Designing a minibinder for a DUF3574 domain-containing protein

The target is a DUF3574 domain-containing protein from Cyanobacteriota.

Target sequence: MTLLQKSLNSLSLAGLLFLVPADTNTFFYTQSLPTPTQNSSEKILTKDELYFGLSKPGGKMVSEVEWQQFLNRVITPRFQQGLTVMDAYGQYLNSSGKMTREKTKLIILIYENSPRKNHMIEEMISSYKQTFQQESVLRVTSTVKVSF

Starting binder sequence: SNEFLNLSLEEENKIPEDVYAFLEELKKMGKISDKELQKQLDELEKYLRKNYPELTDEEIAMIKKFVETNYKASQ

This is the structural model for those sequences.
């Protein structure tokens, strides 16, 4: 099985229903036509919670201006139907037993799971870490039922 | 363009979804030789020309570079 064949199979029912190693078939035709859905007001989606720490090396902070530029130029254009932004704190004991707090922006994303969406989120995280000298961004992924 | 990211949103929007799935599968192969990587990129190009005839040569080159860059960064 070629790598392309494996990648097309991974776009199957778990992610996508159409596909297809070059043959037109019933699955592809079905996905090309509108299919009536039952309970169209309820959907199963993916929820990400992203914890963007605001501390920088040397006791410096990601400013509100810097945060808003990243949010508006990177996150919002890729999640145009909406996202949630919250001010938060991370809190933990360091290796010396001292209480440590870090101001944090929590982003909630709710979206249809796909390889593309996952790549976009990974790129956003990687860009944030490089731009603001962060060691990590906590990403928590769950499956949720939503109603509109 | 977006100063935070390598590709603009417009460029990202031109990349077919199955290319992202292909990239995920390529990453699962782990470290491979440059020869094997080139073979996989050639197979991807052949697939794109067959299934996305509207893509230009420049767009196909951009997609191949995108896949190569992201695979190598993951290693």
């Amino acid at each position: 099985m070629t790598l392309l064949q494996k990648s097309l199979n991974s776009l199957s029912l778990a992610g996508l229903l159409f596909l297809v190693p070059a043959d037109t078939n019933t699955f592809f035709y079905t996905q090309s036509l509108p299919t009536p859905t039952q309970n169209s007001s309820e959907k199963i989606l993916t929820k990400d919670e992203l914890y963007f720490g605001l501390s920088k090396p040397g006791g410096k902070m990601v400013s509100e201006v810097e945060w808003q530029q990243f949010l508006n130029r990177v996150i919002t254009p890729r999640f145009q139907q909406g996202l949630t932004v919250m001010d938060a704190y991370g809190q933990y004991l360091n290796s010396s037993g001292k209480m440590t707090r870090e101001k944090t922006k929590l982003i909630i994303l709710i979206y249809e799971n796909s390889p593309r969406k996952n790549h976009m989120i990974e790129e956003m995280i990687s860009s944030y870490k490089q731009t603001f000298q962060q060691e990590s961004v906590l990403r928590v992924t769950s499956t949720v039922k939503v109603s509109f | 363009s977006n100063e935070f990211l390598n590709l603009s949103l417009e460029e990202e929007n031109k990349i077919p979804e199955d290319v992202y799935a292909f990239l995920e599968e390529l990453k699962k192969m782990g470290k491979i030789s440059d020869k094997e990587l080139q073979k996989q990129l050639d197979e991807l190009e052949k697939y794109l020309r067959k299934n996305y005839p509207e893509l230009t040569d420049e767009e196909i080159a951009m997609i191949k570079k995108f896949v190569e860059t992201n695979y190598k960064a993951s290693q």

All structures and binding changes described here are computed predictions rather than measurements.

Q: Binder N13, in helix 1, hydrogen bonds to target R116. Is N13D predicted to reduce affinity?

A: No, predicted affinity seems steady. D13 forms a salt bridge with the same arginine, apparently trading one polar contact for another of similar worth. The starting design remains the baseline, the best design so far.

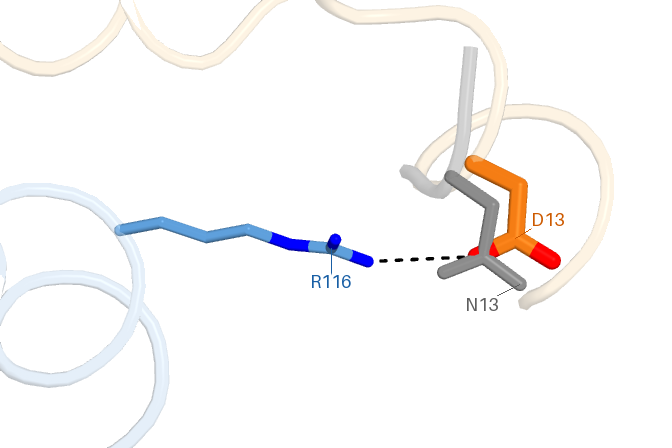
N13D near target R116, with the old side chain in gray, the new one in orange and target residues in blue. These views use one predicted model apiece and draw its polar contacts as dashes; the text counts only contacts that most of the models share.

Q: Binder L5, in the opening loop, rests against target V74 and E123. Does L5N damage the modelled interface?

A: No, binding likely holds, and the baseline stays. N5 only grazes E123, and binder F4 loses several contacts. However, binder L9 reaches target M120, while binder E12 and E24 gain hydrogen bonds to target R116 and N118. These shifts may cancel out.

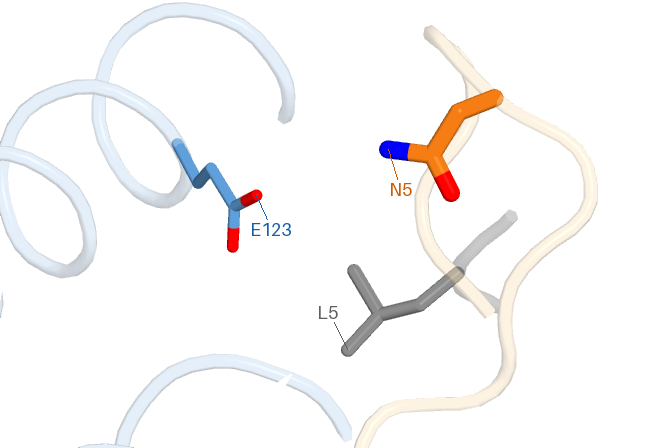
L5N beside target E123.

Q: Binder E17, in helix 2, lies against target R116 and hydrogen bonds to its backbone. What is the verdict on E17L?

A: Strongly detrimental to predicted binding, so it is discarded. The candidate has no reliable placement on the target. Leucine's side chain cannot accept a hydrogen bond, which suggests that the link to the R116 backbone is an important anchor.

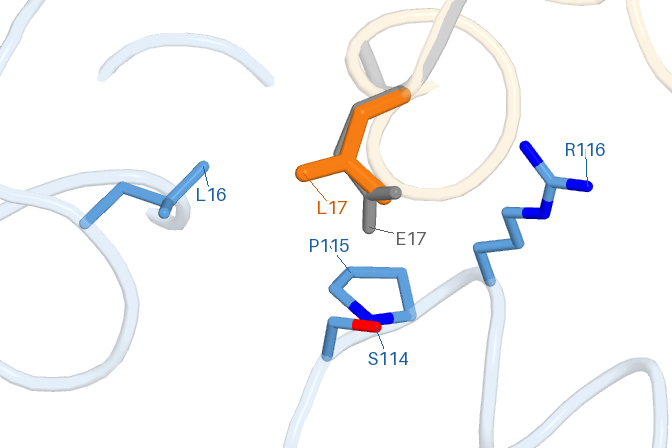
E17L with target L16, S114, P115 and R116.

Q: Binder E3, in the opening loop, forms a salt bridge with target R73. Would E3Y be worth keeping?

A: Yes, predicted binding improves, and this candidate becomes the baseline. Y3 lies against target F70, R73, V74 and T131, and its backbone hydrogen bonds to target S127. It takes over much of the site held by binder F4, which now touches target Q130. A broad ring probably suits this partly greasy patch better than a lone charge pair does.

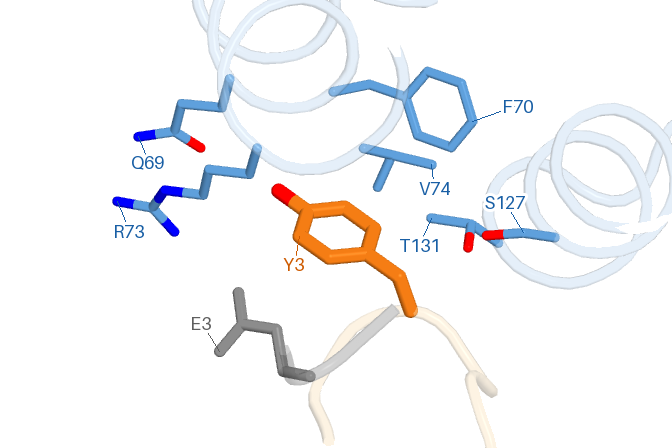
E3Y among target Q69, F70, R73, V74, S127 and T131.

Q: Binder Y20, in helix 2, sits against target P115, R116 and H119. Would the Y20F candidate be expected to bind more weakly than the baseline, or more strongly?

A: More strongly, most likely, so Y20F joins E3Y in the baseline. F20 touches the same residues, although binder E12 loses its salt bridge with target R78. The contacts offer no clear explanation, but removing the hydroxyl may spare the cost of burying a polar group while preserving the ring.

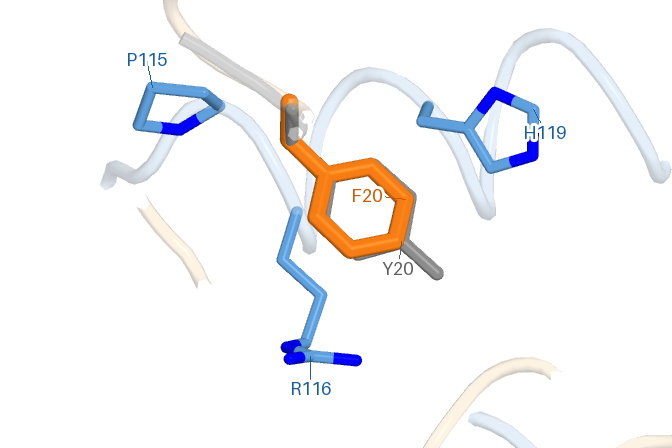
Y20F against target P115, R116 and H119.

Q: In this baseline, binder E17 has a salt bridge with target R116 as well as its earlier contacts there. Would E17R be a gain or a loss?

A: A large predicted loss, and E17 stays. No dependable bound arrangement emerges. Arginine would put a positive charge beside R116 and remove the acceptor for its backbone, so it probably forfeits both polar interactions.

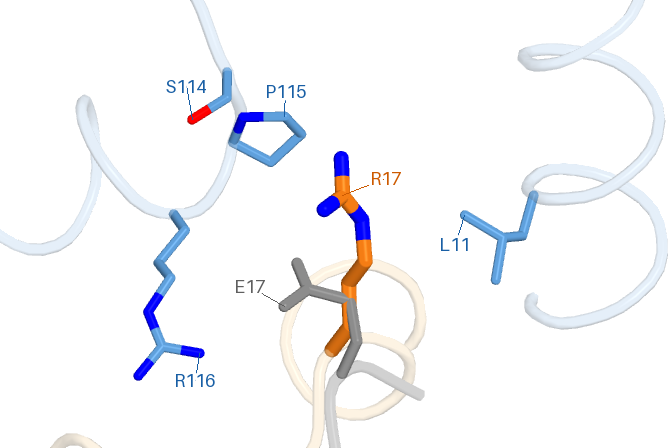
E17R with target L11, S114, P115 and R116.

Q: Binder L44, in helix 3, only brushes target L4. Is L44R predicted to reduce affinity?

A: Yes, predicted affinity decreases, and the baseline is unchanged. R44 finds no lasting partner on the target, and the opening loop shifts, costing binder Y3 its hydrogen bond to target S127. Leucine may help the binder's helices pack together, a job poorly suited to a charged side chain.

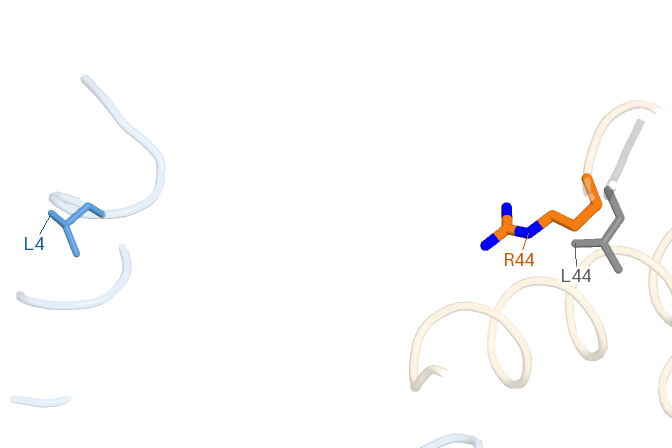
L44R near target L4.

Q: Binder L26, in helix 2, touches target L3. Can you tell whether L26Y damages the modelled interface?

A: Yes, binding likely suffers, so L26 is retained. Y26 still touches L3, and binder L5 and E12 regain contacts with target V74 and R78, so the contacts do not explain the decline. The bulkier, more polar tyrosine may simply fit less comfortably.

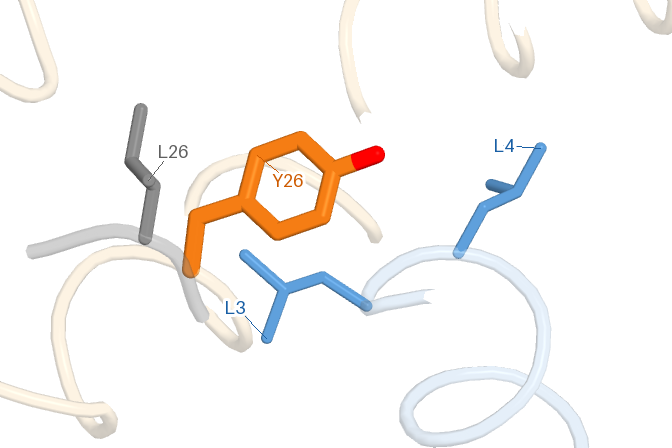
L26Y beside target L3 and L4.

Q: Binder E17 holds target R116 through packing, a salt bridge and a hydrogen bond to its backbone. Verdict on E17T?

A: Highly detrimental in the prediction, and it is dropped. The binder's position on the target becomes uncertain. Threonine can hydrogen bond, but it is short and uncharged. Together with the leucine and arginine results, this suggests that the site needs glutamate's reach and negative charge.

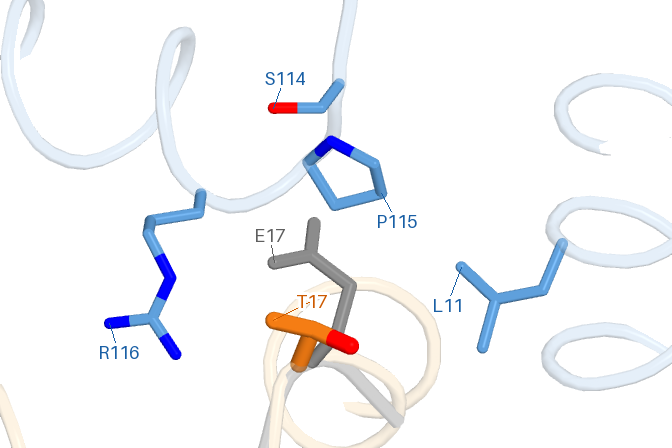
E17T with target L11, S114, P115 and R116.

Q: The ring of binder F20 contacts target P115, R116 and H119. If F20L were adopted, would it be worth keeping?

A: No, predicted binding declines sharply, and F20 remains. This candidate cannot be placed with confidence. Hydrophobicity alone seems insufficient here, perhaps because leucine lacks the broad, flat face that phenylalanine and tyrosine present to these residues.

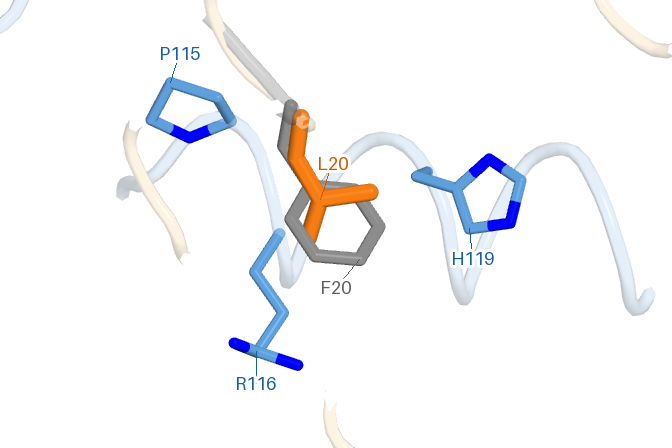
F20L with target P115, R116 and H119.

Q: Binder N70, in helix 4, makes only glancing contact with target H119. Would N70K be expected to bind more weakly than the baseline, or more strongly?

A: More weakly, most likely, so it is set aside. K70 lies against target H119 and E123 and forms a salt bridge with the latter. Meanwhile, binder Y3 loses its packing with target F70, R73 and V74. That distant loss may outweigh the new charge pair.

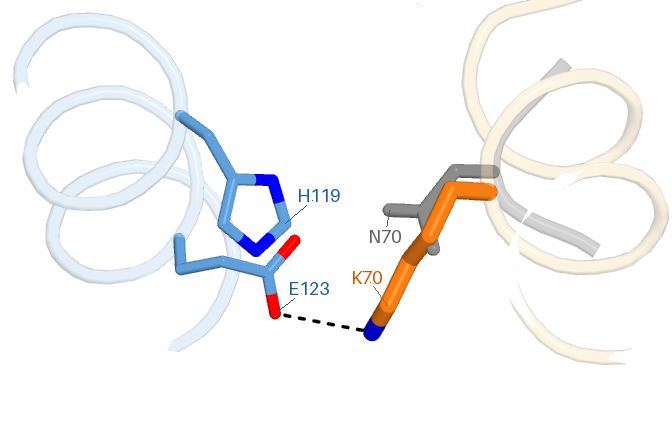
N70K near target H119 and E123.

Q: Binder P16, in the loop just before helix 2, lightly touches target R116. Would P16Y be a gain or a loss?

A: A large predicted loss, leaving the baseline as it is. No trustworthy complex is modelled. Proline restricts the backbone and may hold the neighboring binder E17 in position, whereas tyrosine would loosen that turn and add bulk.

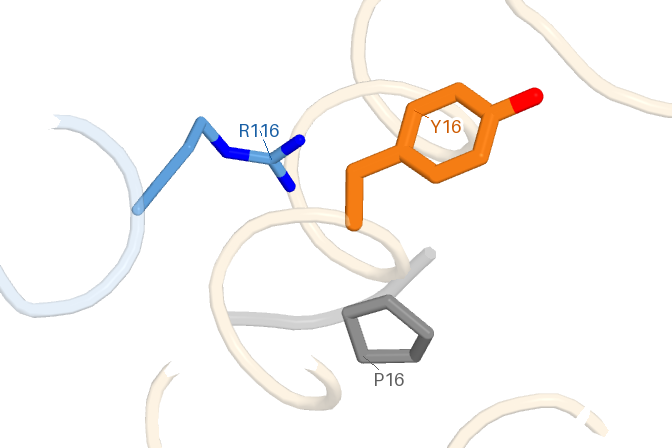
P16Y beside target R116.

Q: Binder N70 still only skims target H119. Is N70W predicted to reduce affinity?

A: No, predicted affinity increases, and N70W enters the baseline alongside E3Y and Y20F. W70 spreads across target H119, E123 and S126, while binder L5 gains contact with target R78. The large ring probably covers helix surface that asparagine cannot reach and, unlike lysine, does so without displacing binder Y3.

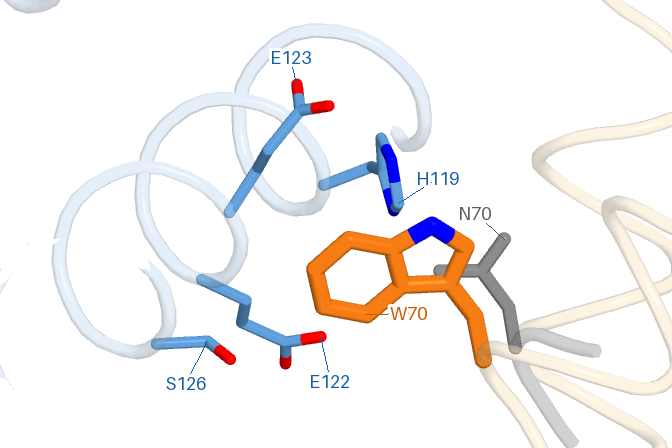
N70W with target H119, E122, E123 and S126.

Q: In this baseline, binder K27, in helix 2, forms a salt bridge with target E122. Does K27S damage the modelled interface?

A: Yes, binding likely suffers badly, so K27 stays. S27 makes no persistent target contact. Binder E24 also loses its hydrogen bond to target N118, and binder W70 leaves target S126. Despite some new contacts elsewhere, lysine's long reach and positive charge appear important for securing this edge of the interface.

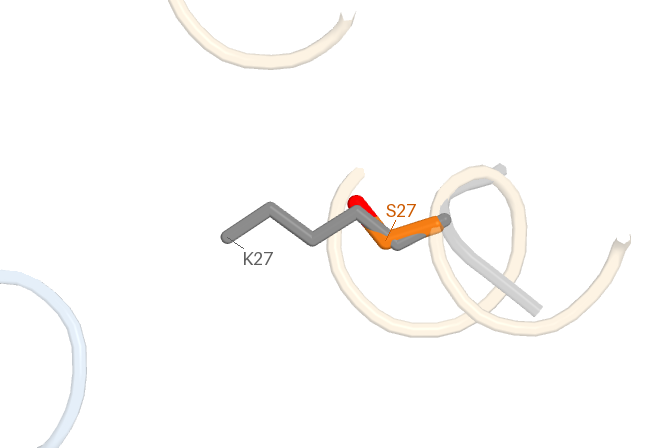
The K27S substitution in the binder.

Q: Binder F20 continues to rest on target P115, R116 and H119. Verdict on F20H?

A: Severely detrimental to predicted binding, and it is not carried forward. There is no convincing bound structure. Histidine keeps a flat ring, but a smaller and more polar one. The substitutions tried here suggest that this site favors a ring that is both sizable and nonpolar.

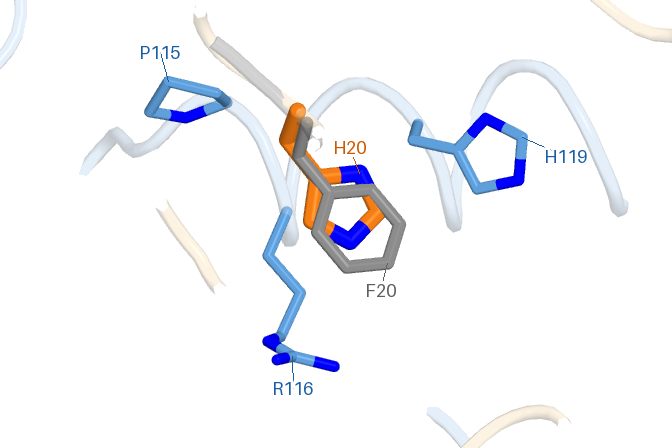
F20H with target P115, R116 and H119.

Q: Binder Q40, in helix 3, lies against target L3. Would Q40M be worth keeping?

A: No, predicted binding falls steeply, and Q40 is retained. M40 has no stable target contact. Binder A21 loses target S7 and L11, and binder D18 also loses L11. The binder's hold on this target helix seems to loosen, although the contacts do not show why methionine would cause that.

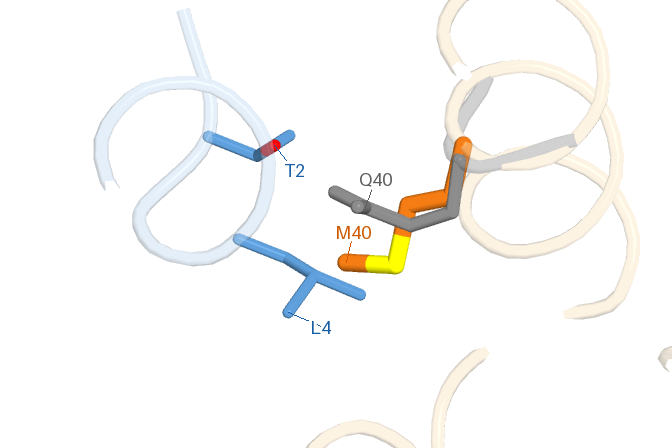
Q40M near target T2 and L4.

The best design overall carries E3Y, Y20F and N70W. It is predicted to bind far better than the starting design, with a confidently modelled interface.

Final binder sequence: SNYFLNLSLEEENKIPEDVFAFLEELKKMGKISDKELQKQLDELEKYLRKNYPELTDEEIAMIKKFVETWYKASQ

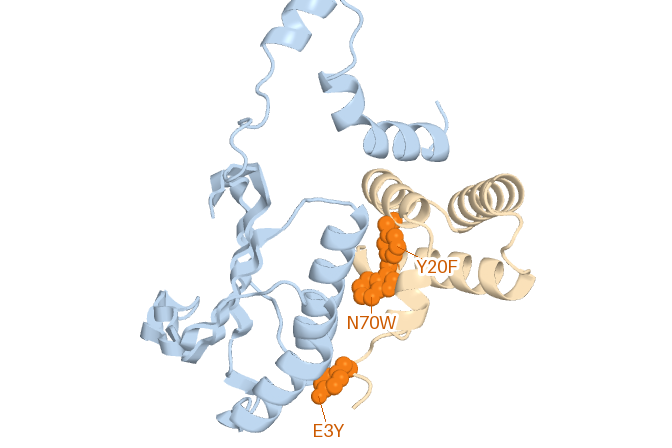
The final complex, with the target in pale blue, the binder in pale orange and side chains that differ from the start as orange spheres.

The predictions favor a binder anchored around target P115, R116 and H119, with glutamate at binder position 17, phenylalanine at 20 and proline retained at 16. They also favor large aromatic side chains at two other sites: tyrosine at binder position 3 for target F70, R73, V74 and T131, and tryptophan at binder position 70 for target H119, E123 and S126. Lysine at binder position 27 supplies a long, positive partner for target E122. Near target L3 and L4, the preference is to keep binder L26, Q40 and L44, while binder positions 5 and 13 tolerate the polar replacements tried.

The predictions argue against removing the acid at binder position 17, using a smaller side chain at 20, shortening 27 to serine, or placing tyrosine at 16 or 26, methionine at 40 or arginine at 44. They also caution against counting on new salt bridges, since the one at binder position 13 brings no clear benefit and the one at 70 comes with a loss of packing elsewhere.